The site on this hydrolase poses a problem of mixed chemistry. It is built mostly from loops, where hydrophobic side chains lie among amides, charged groups and exposed backbone. A binder must cover the greasy patches without leaving the polar groups short of hydrogen-bond partners.

Target sequence: MLFSGSYMSEQTFIQGPVGKIELFVDRPEGEIKGFAVVCHPHPLQGGTPQHKVPALLTQIFNEYGCIVYRPSFRGLGGSEGIHDEGHGETEDILAVIEHVRKLHEGLPFYAGGFSFGSHVLAKCFAQLAPELRPVQLILCGLPTATVVGLRHYKTPEIQGDILLIHGEQDDITLLSDAIEWAKPQKHPITILPGANHFFTGYLKQLRQIITRFIIMK

Starting binder, a 90-residue minibinder: LLEEKHYLNPYMTEEEREETAKNIRKINEAVENGEDEKAGEIIIKMLKKTGTITPVYMFYELVDKMDPEVFEKGEKKLSKVVREIRKKQQ

Predicted structure:
Amino acid sequence: MLFSGSYMSEQTFIQGPVGKIELFVDRPEGEIKGFAVVCHPHPLQGGTPQHKVPALLTQIFNEYGCIVYRPSFRGLGGSEGIHDEGHGETEDILAVIEHVRKLHEGLPFYAGGFSFGSHVLAKCFAQLAPELRPVQLILCGLPTATVVGLRHYKTPEIQGDILLIHGEQDDITLLSDAIEWAKPQKHPITILPGANHFFTGYLKQLRQIITRFIIMK
Amino acid sequence: LLEEKHYLNPYMTEEEREETAKNIRKINEAVENGEDEKAGEIIIKMLKKTGTITPVYMFYELVDKMDPEVFEKGEKKLSKVVREIRKKQQ
């Protein structure tokens, strides 16, 4: 009965800068060894916390002993406010990070996101003091420039233990733009040959790459 | 299937919201009726008209709901239109 693809994600709410922020919480089995924030793709383009890539990140972090928090971006589901093109969303996610860190003092912090969500996390990372940053950050399909539909991404330069994963055939956020963003920072990029923006048919490979990257501190 | 609330942004005019909602209902109806090629054609038309990536997200949300051969054929058409739009936006 509880197997209809719905598992035990708890729902809770916190107060954010413009109203409530909906959080989906996934507990690991056994001892909590860390905590993670996972950010979903664009909320006005079908993105939700339950999208395949956030779900995969959540499963992996849970397997490593992290409790995982997936906020809904403002205006989606139970989260209040109106979409703000990454500006207000960054403020919301910073509030989430501050809140959940207090619940898990002393534990390592991890973060991961897909597309728009990865952009927001990069912005959060840049604004956080170094000691408050995630110890590892996973960015899947990171937009860094103008994408189809004239959305402009100004993704800040960041330094840290960062995994950049990109589909070679990504025709939404071009690999060449990701390379230009990464080059001055000397970030490696893990490229999935043949993969599109959504990693269709490559989720197994995506899991393998992420699993090899995570180191529980 | 596609949930309308996930594709109606606050910056749309009322006319744009109504047209988007109507198209989503037609797409869902086509998929429910096994008319997968029709669903893909509606999405491609939306992409051409709007020039935004929202219809691309709609298309890929249906990957597990469509006949794989129809999906693959539609994907090739979709990718061609995306490349054409990008060229115009340069």

The binder meets the target through a loop near its N-terminus and through helices 3 and 4. Each design is compared with the parent, the best design so far, and changed positions always belong to the binder. All structures here are models, so every effect on binding is a prediction, not a measurement.

## Design 1: position 53

Changing I to G at position 53 is predicted to destabilize the complex greatly. In the parent, this helix 3 side chain rests against the target's Q45, V148, R151 and I172. The variant cannot be placed reliably on the target. Glycine removes the nonpolar bulk and is a poor helix former, and either could matter.

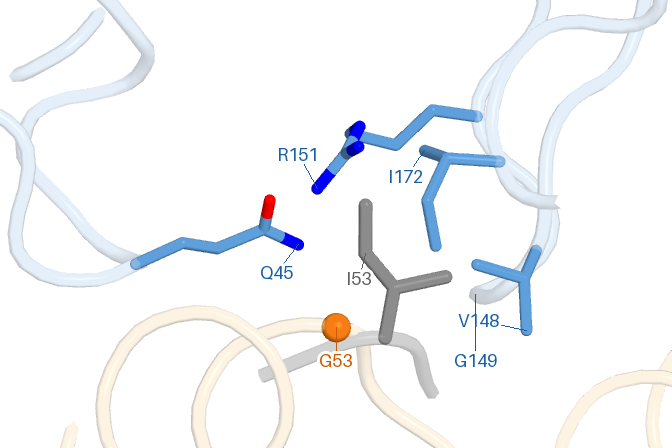
I to G at position 53 near target Q45, V148 and I172, with the old side chain gray, the new residue orange and target residues blue. Throughout, dashed lines are the polar contacts of just the one model drawn; the text follows the consensus of the predictions, so the two can differ.

## Design 2: position 57

With Y to D at position 57, predicted binding is much weaker. The helix 3 tyrosine lies against target P41, Q45 and F198, whereas the variant has no dependable bound model. Aspartate is probably too short to replace that contact, and its charge is costly to bury.

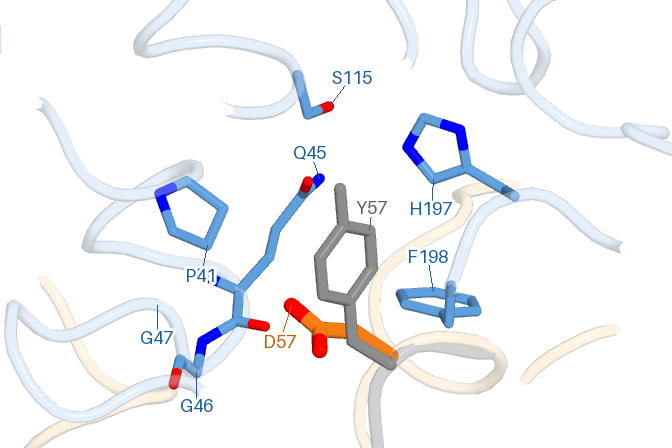
Y to D at position 57, overlaid on the parent's pose, near target P41, Q45 and F198.

## Design 3: position 10

P to F at position 10 leaves predicted binding about the same. The loop proline only grazes target L44 and I82, and phenylalanine meets target G75 instead. The position seems too peripheral for a larger hydrophobe to pay off.

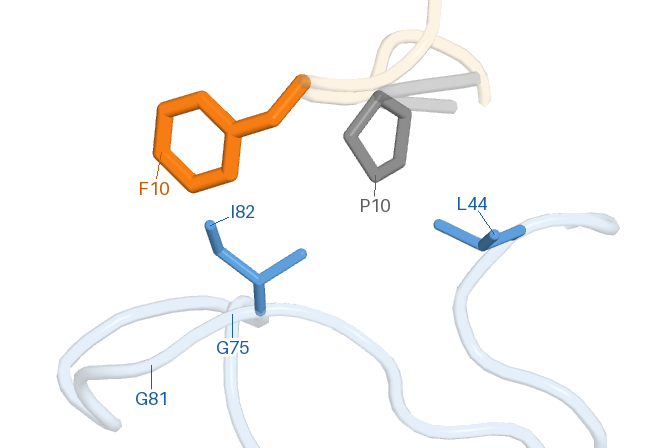
P to F at position 10, with target L44, G75 and I82.

## Design 4: position 57

Y to E at position 57 is computed to be roughly neutral. Glutamate gives up target P41 and Q45 but keeps F198 and hydrogen-bonds to H51. Binder E61 gains a salt bridge with target K52, while the binder's loop trades some contacts for others. One methylene longer than aspartate, glutamate plausibly reaches a partner that offsets the cost of its charge.

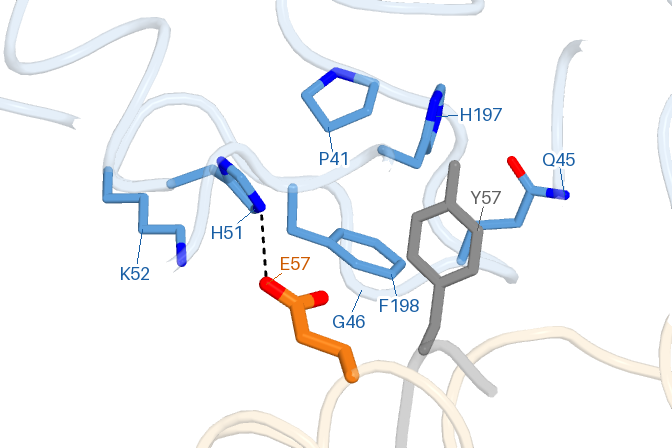
Y to E at position 57, with target H51, K52 and F198.

## Design 5: positions 57 and 75

Together, Y to K at position 57 and E to D at position 75 are expected to hurt badly. No trustworthy bound arrangement emerges. Lysine may be poorly accommodated near target F198, and aspartate may fall short of target N196, to which E75 hydrogen-bonds from helix 4. The two effects cannot be separated.

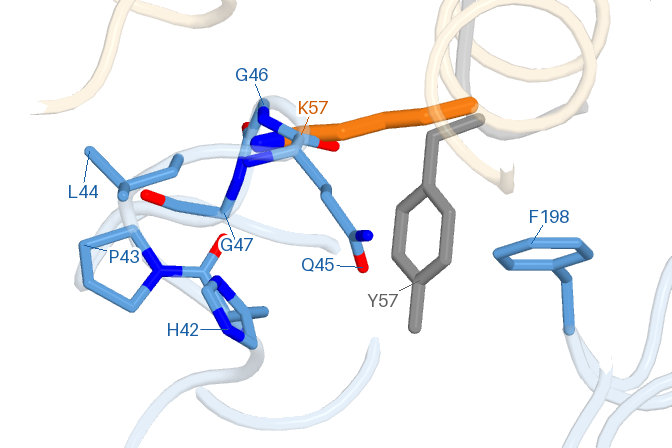
Y to K at position 57, overlaid on the parent's pose, near target Q45, G46 and F198.

## Design 6: position 7

The design with Y to D at position 7 ranks worse. The loop tyrosine covers target Q45 and G46, while the variant's placement is uncertain. A small carboxylate is probably a poor substitute for a flat ring lying over backbone.

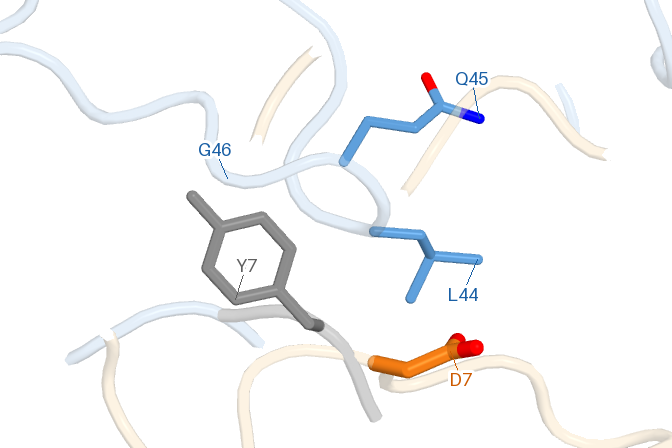
Y to D at position 7, with target L44, Q45 and G46.

## Design 7: positions 7 and 57

Combining Y to W at position 7 with Y to M at position 57 has little predicted effect. Tryptophan still covers target Q45 and G46, and methionine retains Q45 and F198, though not P41. Both appear to preserve enough nonpolar surface, although opposing effects could be canceling.

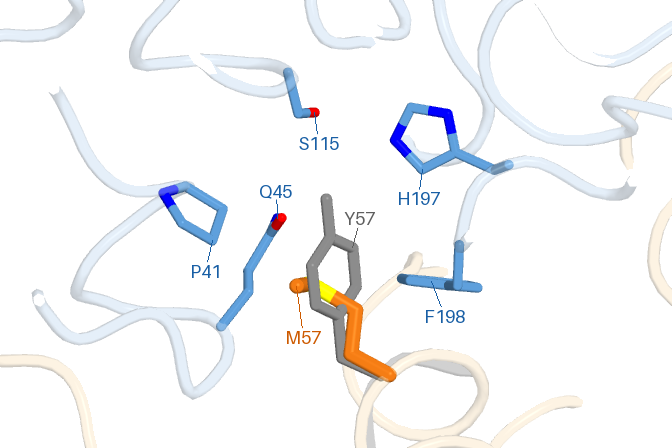
Y to M at position 57, with target P41, Q45 and F198.

## Design 8: position 6

After H to N at position 6, the design ranks level with the parent. Both loop residues touch target T48 and make a backbone-to-backbone hydrogen bond with target G46. That bond needs no particular side chain, which may explain the tolerance.

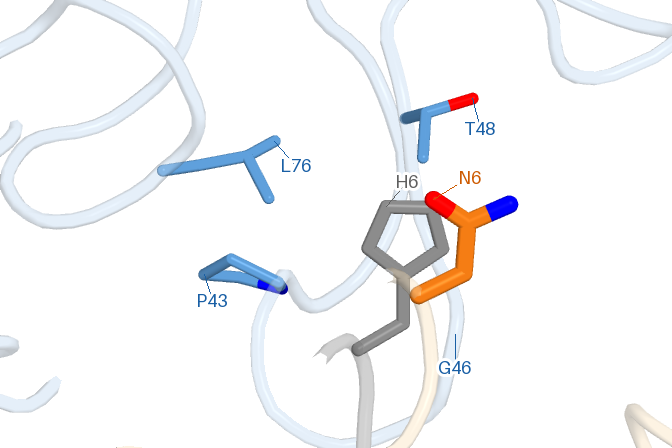
H to N at position 6, with target G46 and T48.

## Design 9: position 6

H to Q at position 6 is predicted to stabilize the complex, and this design becomes the parent. In place of the backbone-to-backbone bond, glutamine's side chain hydrogen-bonds to the backbone of target G46, while lying against G46 and T48. Binder Y57 also gains contact with G46. Glutamine's extra length likely lets its amide reach where asparagine's cannot.

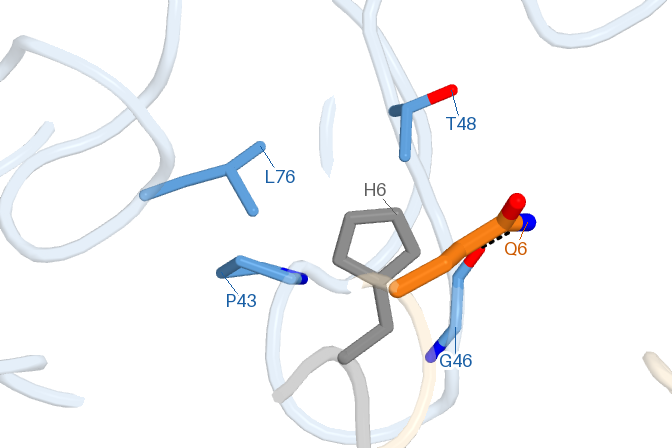
H to Q at position 6, with target G46 and T48.

## Design 10: positions 56 and 75

V to W at position 56, paired with E to T at position 75, is computed to be highly unfavorable. On helix 3, tryptophan adds target I172 to valine's contact with F198, but threonine loses the hydrogen bond to target N196. Despite gains elsewhere, binder I53 leaves target V148 and binder Q89 leaves target L150. Crowding, the missing bond or both could be responsible.

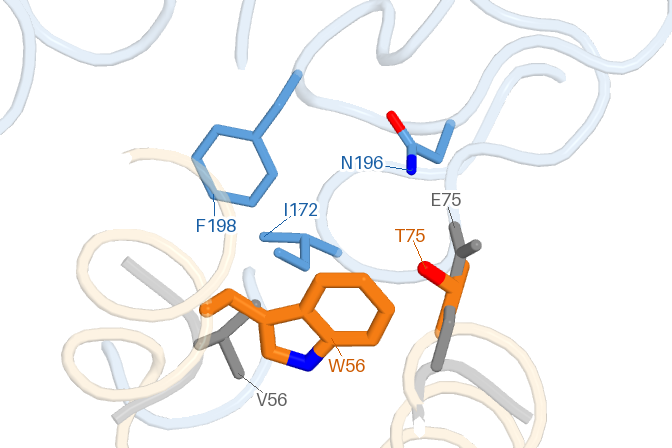
V to W at position 56 and E to T at position 75, with target I172, N196 and F198.

## Design 11: position 54

Predicted binding is far weaker with T to N at position 54. This helix 3 threonine hydrogen-bonds to target Q45 through both backbone and side chain. Asparagine still touches Q45 but bonds to the backbone of target L44 instead. A few contacts appear elsewhere, yet binder Q6 loses its bond to target G46, and binder Y57 leaves target P41. The new shape seems to disturb the neighbors' fit.

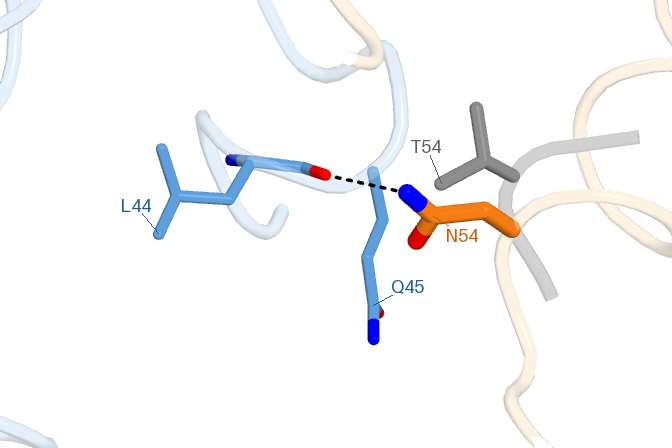
T to N at position 54, with target L44 and Q45.

## Design 12: position 53

I to L at position 53 is expected to help, and it is carried forward. Leucine touches target Q45, V148 and I172, as isoleucine does. A backbone hydrogen bond to Q45 disappears, and binder Y11 and T54 each lose some contact, so the contacts do not explain the gain. Leucine's greater helix propensity or different branching may contribute.

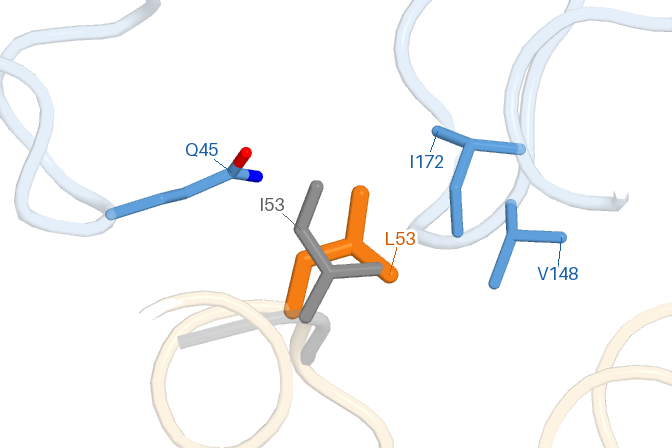
I to L at position 53, with target Q45, V148 and I172.

## Design 13: positions 11 and 79

With Y to E at position 11 and S to R at position 79, predicted binding is stronger, and both changes enter the parent. In the loop, glutamate keeps target L44 but gives up I82 and the bond to H83's backbone. On helix 4, serine scarcely reaches target D171, whereas arginine forms a salt bridge with it and hydrogen-bonds to the side chain and backbone of target Q169. Binder T54 also regains contact with target Q45 and bonds to L44's backbone. Arginine suits this acidic, polar patch, but neither change is tested alone.

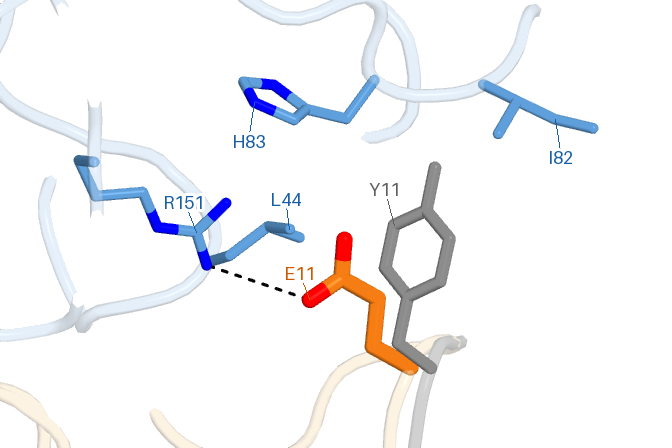
Y to E at position 11, with target L44, I82 and H83.

## Design 14: position 82

V to A at position 82 is predicted to destabilize the complex severely. The helix 4 valine sits against target V148 and D171, while alanine only brushes V148. Removing the methyl groups probably leaves a gap, which a new backbone bond between binder G51 and target G149 does not appear to offset.

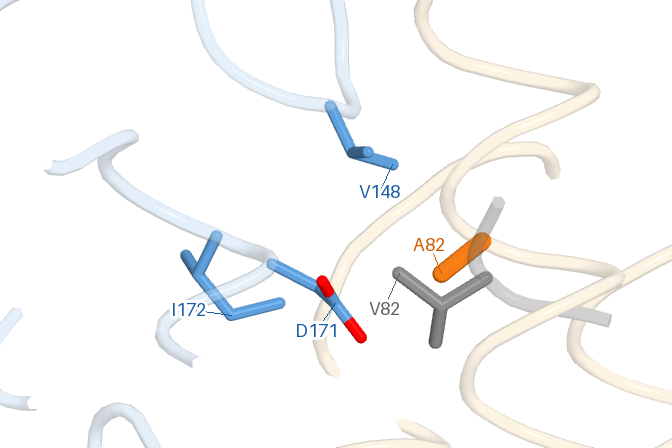
V to A at position 82, with target V148, D171 and I172.

## Design 15: positions 75 and 83

The design with E to V at position 75 and R to L at position 83 ranks far worse. In the parent's helix 4, E75 hydrogen-bonds to target N196 and R83 forms a salt bridge with target D171. Hydrocarbon side chains can do neither, and no convincing complex results. Either loss might dominate.

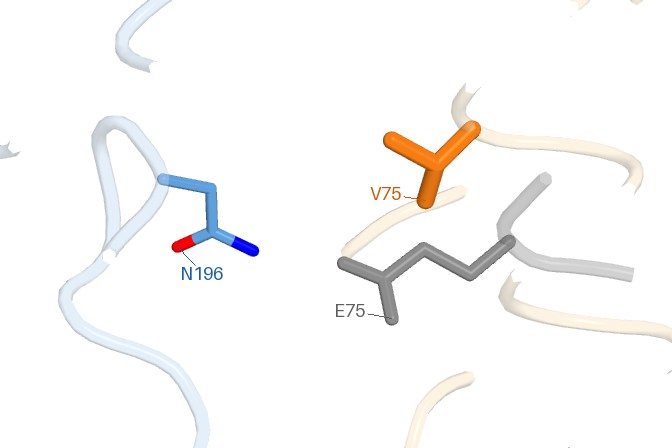
E to V at position 75, with target N196.

## The resulting binder

Design 13 is the best overall. It carries Q6, E11, L53 and R79, has a confidently modeled interface, and ranks far better than the starting binder.

Final sequence: LLEEKQYLNPEMTEEEREETAKNIRKINEAVENGEDEKAGEIIIKMLKKTGTLTPVYMFYELVDKMDPEVFEKGEKKLRKVVREIRKKQQ

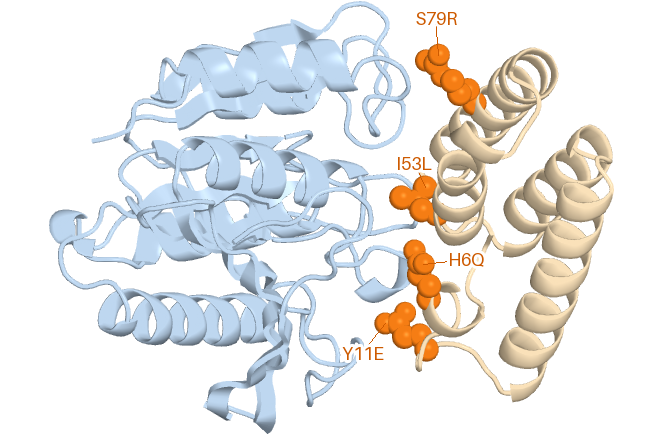
The final complex, with the target pale blue, the binder pale orange and side chains that differ from the start as orange spheres.

## What this target wants

Around the target's Q45, G46 and T48, the predictions favor glutamine at binder position 6, an aromatic ring at 7 and threonine at 54. Near target V148, they favor aliphatic side chains: leucine at 53 and valine at 82. Position 57 needs enough reach to meet target F198. Tyrosine serves there, and glutamate is tolerated, as is methionine alongside W7.

Along helix 4, the models favor polar partners: arginines at 79 and 83 for target D171, and glutamate at 75 for target N196. This advice is less certain, because these positions change only in pairs, although every design that replaces E75 ranks far worse.

The predictions argue against shrinking 53 or 82, placing aspartate at 7 or 57, and using asparagine at 54. Added bulk brings no computed benefit at 10 and remains suspect at 56.